# Side-chain requirements for a minibinder against an Ascaris DUF148 protein

The DUF148 domain-containing protein of Ascaris lumbricoides offers a helical surface on which methionines, branched aliphatic residues and aromatic rings lie among charged groups and a short loop. A binder must cover the nonpolar patches without stranding the polar groups beside them. Here a 77-residue minibinder is varied, and each mutant is compared with the incumbent, the best design so far. All structures are computer models, and every effect on binding is predicted by scoring them rather than measured.

Target sequence: MIESLNEAISQSSLSTEAKDAFNHLDEIASDQSQTFGDEMQKIASYMQSLPDETRQEMHEFAVNTIKSAIHNDN

Starting binder: MSEEEILKKFREAFKELEGAEFPSTDEQRERVKEILIALIELVIILFDKEEEEKEEEKDLIEFAIIFFLIAFVKVTA

Backbone model:
Amino acid sequence: MIESLNEAISQSSLSTEAKDAFNHLDEIASDQSQTFGDEMQKIASYMQSLPDETRQEMHEFAVNTIKSAIHNDN
Amino acid sequence: MSEEEILKKFREAFKELEGAEFPSTDEQRERVKEILIALIELVIILFDKEEEEKEEEKDLIEFAIIFFLIAFVKVTA
Repeated sequence: MIESLNEAISQSSLSTEAKDAFNHLDEIASDQSQTFGDEMQKIASYMQSLPDETRQEMHEFAVNTIKSAIHNDN
Repeated sequence: MSEEEILKKFREAFKELEGAEFPSTDEQRERVKEILIALIELVIILFDKEEEEKEEEKDLIEFAIIFFLIAFVKVTA
């Protein structure tokens, strides 16, 4: 899995619960024998088990990370 | 385009990716990458419109963003 993403998560101000959740997602994603649909279903089910506050933290972190990685439109 | 139409297109792209196997060749990675770019463009449009929507689209965006992060890592690794 990418080390820079895991490092960014570890050094972030995310709660312990959010960091544990991202680690669990990393484990789900490392199984390359499944389809993307199987992977997505596992991720979706796991995310629904988390408190709303944790999901919001993860969402904001992911949005910021993706925006930084993709492009500054303008 | 309306918000409802954007979400419909997003769900169609998601469904298409759902059936795809994990890419193991450069050609398969390119195909998955094209699907991811389409999903990313839809998410950017949703965020550019506003940040105030807090209903079904928030759940969809939340899931999509997390999936994007994970899928992007797998494709670029």

Replacements are always in the binder, and residues of the target are identified as such.

## 1. Positions 10 and 71

In Phe10Tyr + Ala71Thr, the original phenylalanine has no stable target contact, while Ala71, in helix 3, rests against target Phe36. The pair is computed to be favorable and is carried forward. Thr71 keeps that contact and hydrogen-bonds to target Glu39, and binder Ile70 now meets target Phe22 and Leu25. Since Tyr10 stays off the interface, the threonine hydroxyl is the likelier contributor.

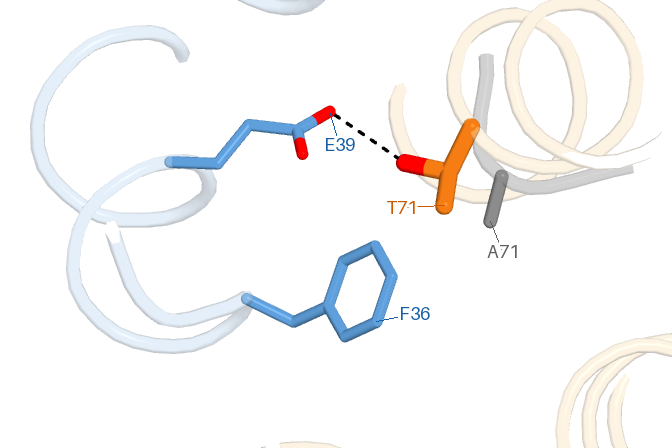
Ala71Thr beside target Phe36 and Glu39, with the old side chain gray, the new one orange and target residues blue. The close-ups each come from a single predicted structure, whose polar contacts are dashed; some don't hold up in repeat predictions, and the text doesn't count them.

## 2. Position 21

Glu21Leu alters a loop residue that only grazes target Gln34, Thr35 and Phe36. The mutant scores below the incumbent and is set aside. No reliable binding arrangement emerges. Leucine may suit this largely polar edge poorly, although the faint original contacts explain little.

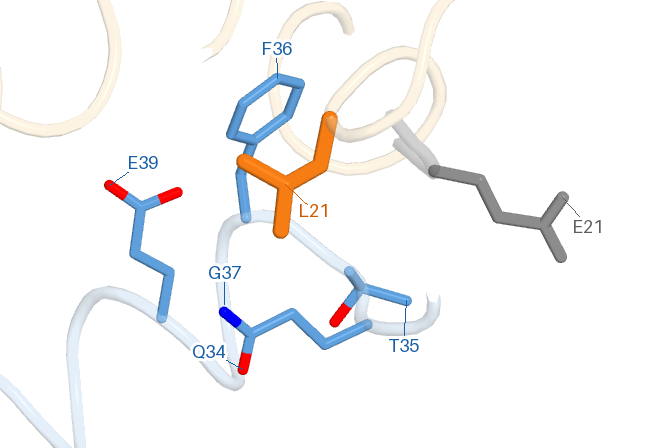
Glu21Leu, overlaid on the earlier pose, near target Gln34, Thr35 and Phe36.

## 3. Positions 22 and 75

Phe22Asn + Val75Gly changes two binder residues that lie against target Phe36, the first also touching target Gln32. The calculation strongly disfavors the mutant, which is dropped. Its placement is uncertain. Both replacements plausibly strip nonpolar cover from the target ring, and glycine may also loosen helix 3.

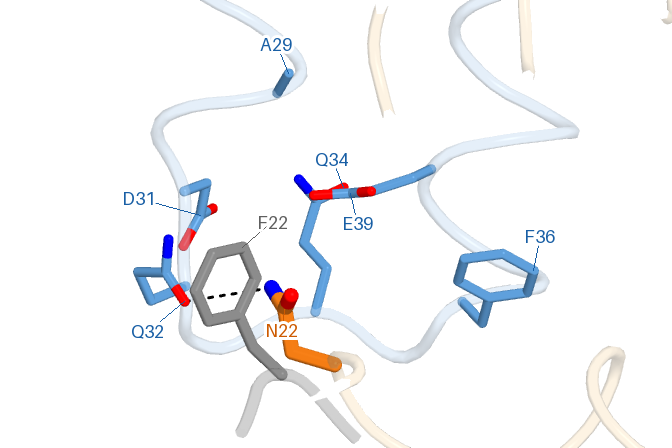
Phe22Asn near target Gln32 and Phe36.

## 4. Positions 59, 65 and 66

Asp59Phe + Ile65Phe + Ile66Val reworks helix 3. Asp59 has no persistent partner, Ile65 touches target Ala62, Val63 and Ile66, and binder Ile66 touches target Met47, Met58 and His59. Predicted affinity is higher, and all three are retained. Phe59 spreads over target Ala44, Met47, Gln48 and Arg55, Phe65 covers target His59, Val63 and Ile66, and Val66 keeps both methionine contacts. The surface newly buried by Phe59 is a plausible cause, though not an isolated one.

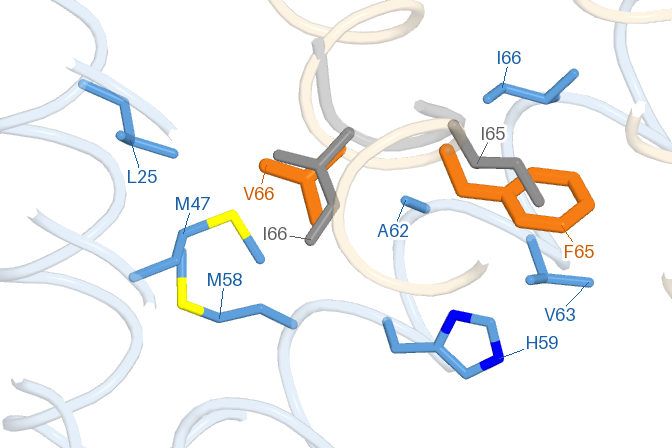
Ile66Val and Ile65Phe among target Met47, Met58, His59, Val63 and Ile66.

## 5. Positions 14 and 47

Phe14Ala + Phe47Gln removes rings that lean on target Met40 and His59, respectively. The change is predicted to stabilize the complex, giving a new incumbent. Ala14 scarcely reaches the methionine, but Gln47, in helix 2, hydrogen-bonds to target His59 and Lys67. An amide may match this polar rim well enough to offset the lost packing.

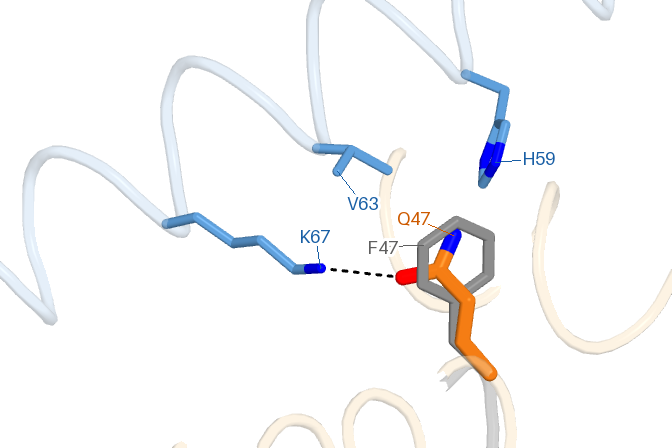
Phe47Gln with target His59, Val63 and Lys67.

## 6. Positions 18 and 23

In Glu18Gln + Pro23Ile, the original glutamate hydrogen-bonds through its backbone to target Thr35 and Gly37 and touches target Met40, while the proline contacts target Phe36. The mutant scores far below the incumbent and is discarded. It cannot be positioned with confidence. Glutamine could make the same backbone bonds, so suspicion falls on losing the proline, which may shape the binder loop.

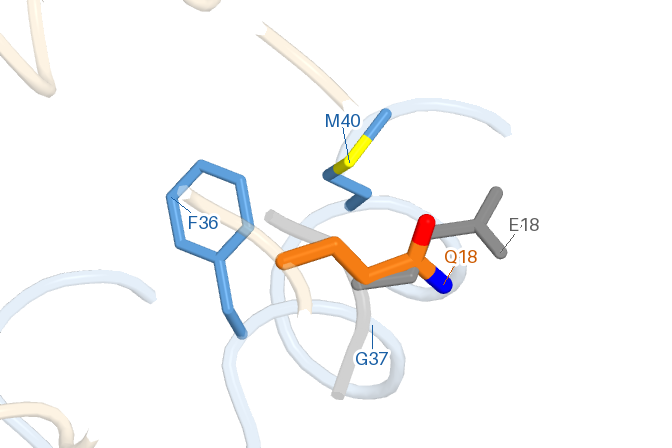
Glu18Gln near target Phe36, Gly37 and Met40.

## 7. Positions 22 and 63

Phe22Met + Phe63Ala replaces one ring lying against target Gln32 and Phe36 and another covering target Met40, Ile43 and Ala44. Predicted affinity is lower, so both phenylalanines stay. Met22 holds only target Phe36, Ala63 reaches only target Ala44, and binder Lys74 loses its salt bridge to target Asp26. The smaller side chains probably leave the interface underfilled.

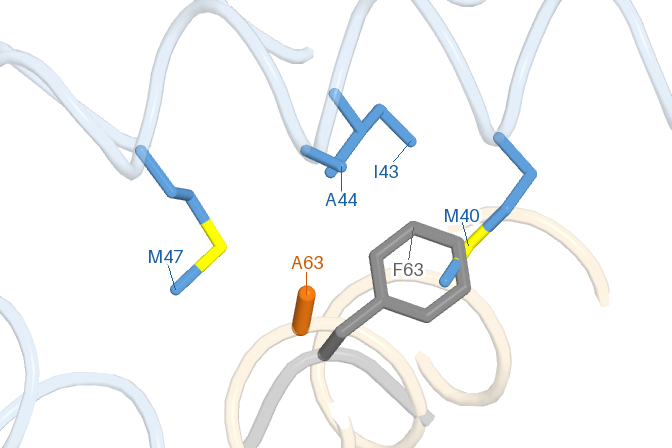
Phe63Ala facing target Met40, Ile43, Ala44 and Met47.

## 8. Position 62

Glu62Gln neutralizes a helix 3 residue that forms a salt bridge with target Arg55 and touches target His59. It is computed to be unfavorable and is not adopted. Gln62 keeps the histidine contact and hydrogen-bonds to target Arg55 and Gln56. With side-chain size nearly unchanged, the lost charge pairing is the likely cost.

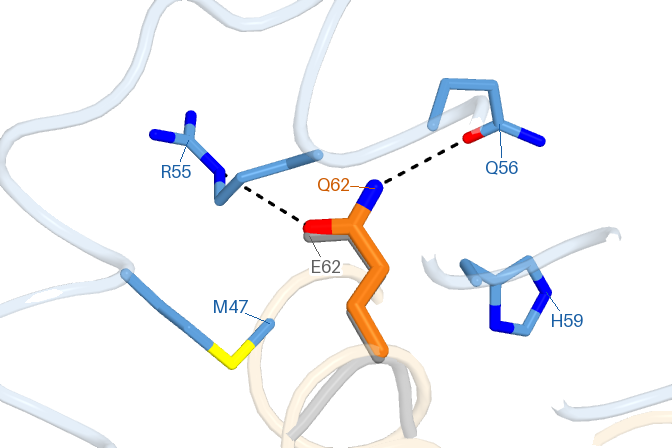
Glu62Gln beside target Arg55, Gln56 and His59.

## 9. Position 74

Lys74Met replaces a side chain that runs along target Ile2 and Ala29, pairs with target Asp26 and hydrogen-bonds to target Ser30. It is predicted to destabilize the complex greatly, and lysine remains. The model finds no dependable arrangement. Methionine offers a similar nonpolar stem, which suggests that the charged tip is what matters.

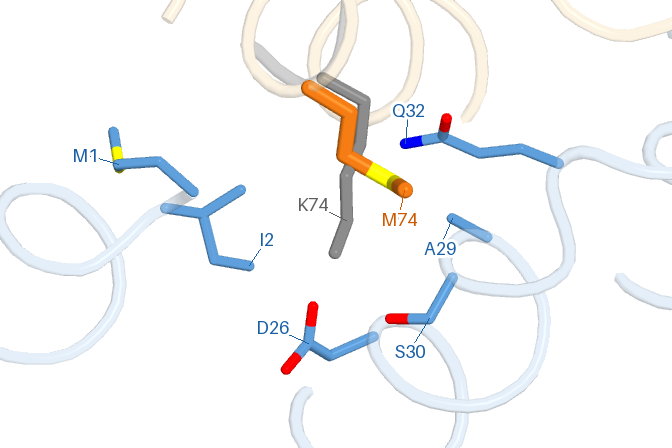
Lys74Met, overlaid on the earlier pose, near target Ile2, Asp26, Ala29 and Ser30.

## 10. Positions 21 and 73

Glu21Arg + Val73Ser combines the loop position that skims target Gln34, Thr35 and Phe36 with a valine touching target Met1 and Ile2. The calculation favors the mutant, which becomes the incumbent. Arg21 hydrogen-bonds to the backbone of target Ser33 and lies along target Thr35, while Ser73 retains the isoleucine contact. Arginine may help by supplying a long-reaching donor, which neither glutamate nor leucine provides.

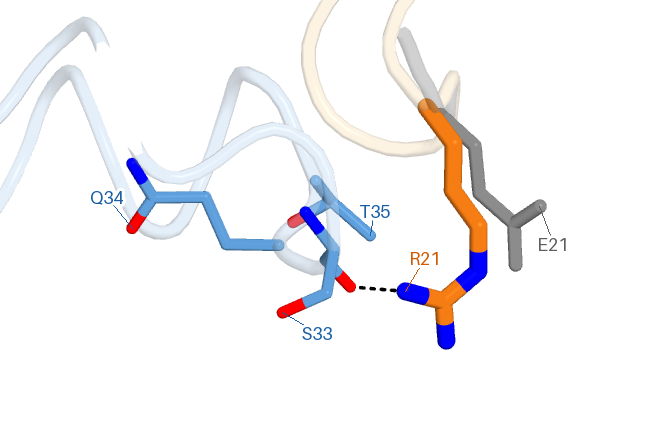
Glu21Arg alongside target Ser33, Gln34 and Thr35.

## 11. Positions 21, 66 and 70

Arg21Gln + Val66Met + Ile70Lys alters the arginine at target Ser33 and Thr35, the valine at target Met47 and Met58, and the isoleucine at target Phe22 and Leu25. Predicted affinity is much lower, and none is kept. No convincing complex is obtained. Burying lysine among nonpolar residues is a likely penalty, but the other replacements may contribute.

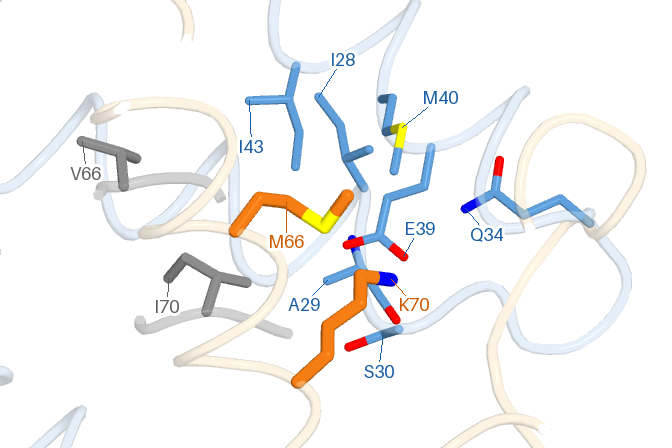
Val66Met and Ile70Lys, overlaid on the earlier pose, near target Ala29, Glu39, Met40 and Ile43.

## 12. Position 74

Lys74Arg changes the residue that touches target Ile2 and Ala29 and bonds to target Asp26 and Ser30. The mutant scores about level with the incumbent, which stays. Arg74 preserves the packing and salt bridge, hydrogen-bonding to the backbone of target Ala29 instead of to the serine. Taken with the methionine result, this points to a need for positive charge.

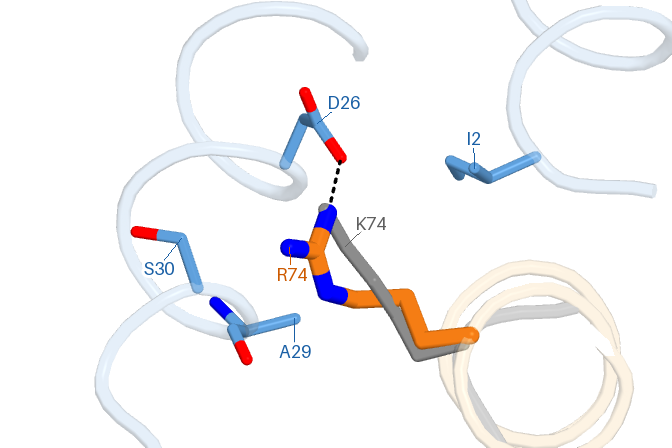
Lys74Arg with target Ile2, Asp26, Ala29 and Ser30.

## 13. Positions 17, 23 and 70

Leu17Lys + Pro23Ser + Ile70Glu affects a leucine on target Phe36 and Met40, a proline on target Phe36, and an isoleucine on target Phe22 and Leu25. The combination is computed to be highly unfavorable and is abandoned. Its binding mode is unresolved. Each replacement puts a polar group against nonpolar surface, so any could be responsible.

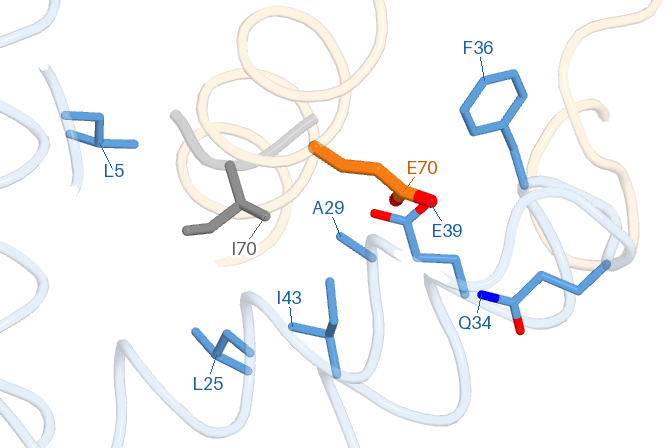
Ile70Glu, overlaid on the earlier pose, near target Leu25, Ala29, Phe36 and Glu39.

## 14. Positions 18 and 77

In Glu18Gly + Ala77Ser, the glutamate bonds through its backbone to target Thr35 and Gly37 and touches target Met40, whereas the terminal alanine brushes target Met1 and Ile2. The mutant scores above the incumbent and succeeds it. Gly18 keeps both hydrogen bonds, and Ser77 has no lasting contact. The glutamate side chain appears dispensable, but the contacts do not explain the gain.

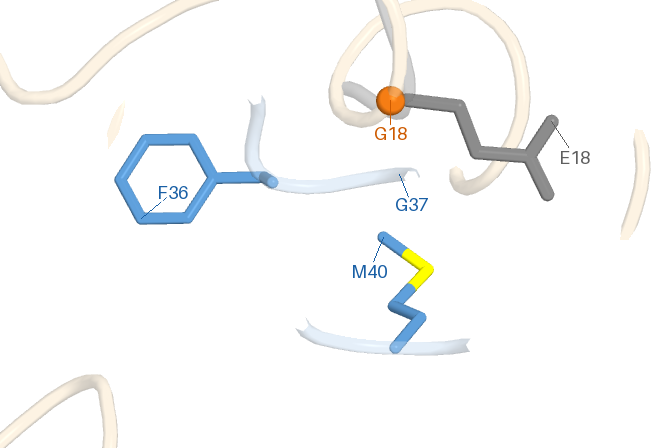
Glu18Gly near target Phe36, Gly37 and Met40.

## 15. Positions 68 and 69

Phe68Trp + Leu69Trp enlarges a residue touching target Ile66 and a neighbor enclosed by target Leu5, Phe22, Phe61, Ala62, Thr65 and Ile66. The pair is heavily disfavored by the calculation and is not retained. The binder has no well-defined placement. The pocket around Leu69 is probably too tight for an indole.

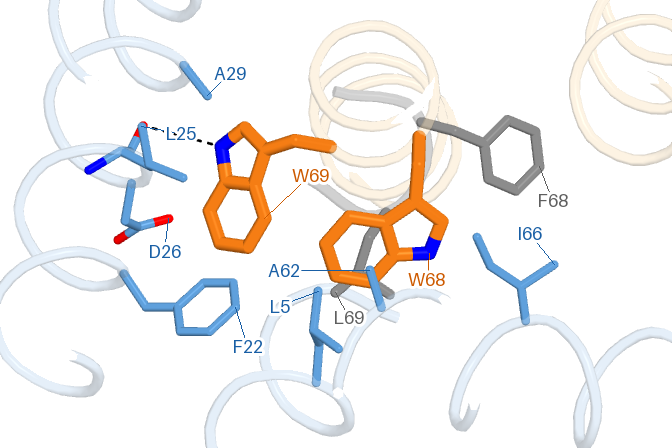
Leu69Trp and Phe68Trp among target Leu5, Phe22, Ala62 and Ile66.

## 16. Positions 14, 65 and 68

Ala14Pro + Phe65Leu + Phe68Ser changes an alanine grazing target Met40, a ring covering target His59, Val63 and Ile66, and another ring on that isoleucine. Predicted affinity falls sharply, leaving the incumbent in place. Leu65 and Ser68 both lose target Ile66, and binder Gln47 no longer bonds to target Lys67. Uncovering the isoleucine is a likely cost, and Pro14, still barely in contact, may distort helix 1.

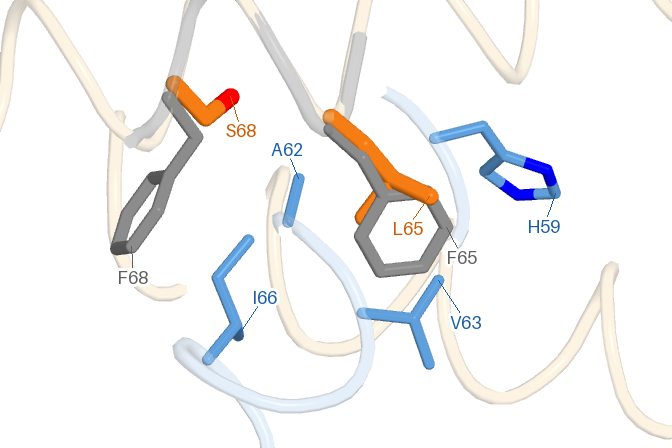
Phe65Leu and Phe68Ser facing target His59, Val63 and Ile66.

## 17. Position 20

Ala20Leu modifies a loop residue whose backbone hydrogen-bonds to that of target Phe36. It is predicted to stabilize the complex and is adopted. Leu20 makes the same bond and adds no stable contact, so the interface offers no evident explanation.

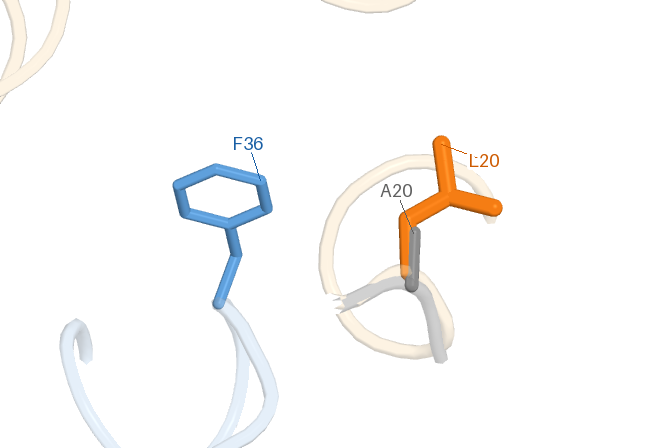
Ala20Leu next to target Phe36.

## What the target asks of a binder

The best design is the Ala20Leu mutant, which inherits the replacements of mutants 1, 4, 5, 10 and 14. It scores far above the start, and its interface is predicted with confidence.

Final binder: MSEEEILKKYREAAKELGGLRFPSTDEQRERVKEILIALIELVIILQDKEEEEKEEEKFLIEFAFVFFLITFSKVTS

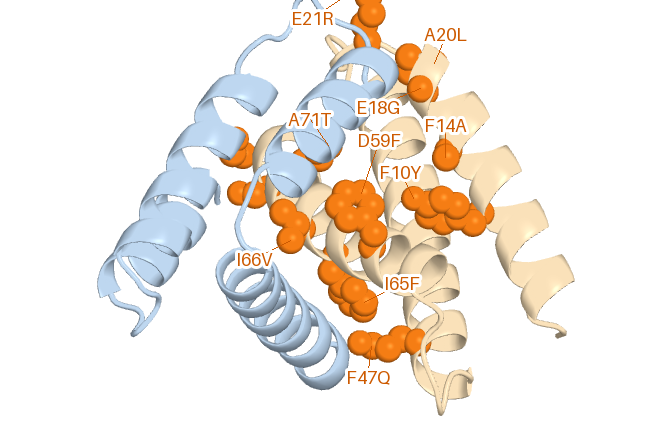
The final complex, with the target pale blue, the binder pale orange and side chains differing from the start as orange spheres.

The predictions favor a nonpolar face on binder helix 3, with aromatic rings at positions 59, 63, 65 and 68 and aliphatic side chains at 66, 69 and 70. They also favor covering target Phe36 with binder Leu17, Phe22 and Pro23, while the backbone at 18 and 20 bonds to the target around that ring. Most of these side-chain preferences are inferred from combined replacements.

At the margins, the calculations prefer matched polar groups. The clearest are an acid at binder position 62 for target Arg55 and lysine or arginine at 74 for target Asp26. Binder Arg21, Gln47 and Thr71 add hydrogen bonds, although none was introduced alone.

The predictions argue against neutralizing either of those salt bridges or placing leucine at 21. Less directly, they discourage charge at 17 or 70, loss of Pro23, shrinking the rings at 22, 63, 65 and 68, and crowding the pocket at 69.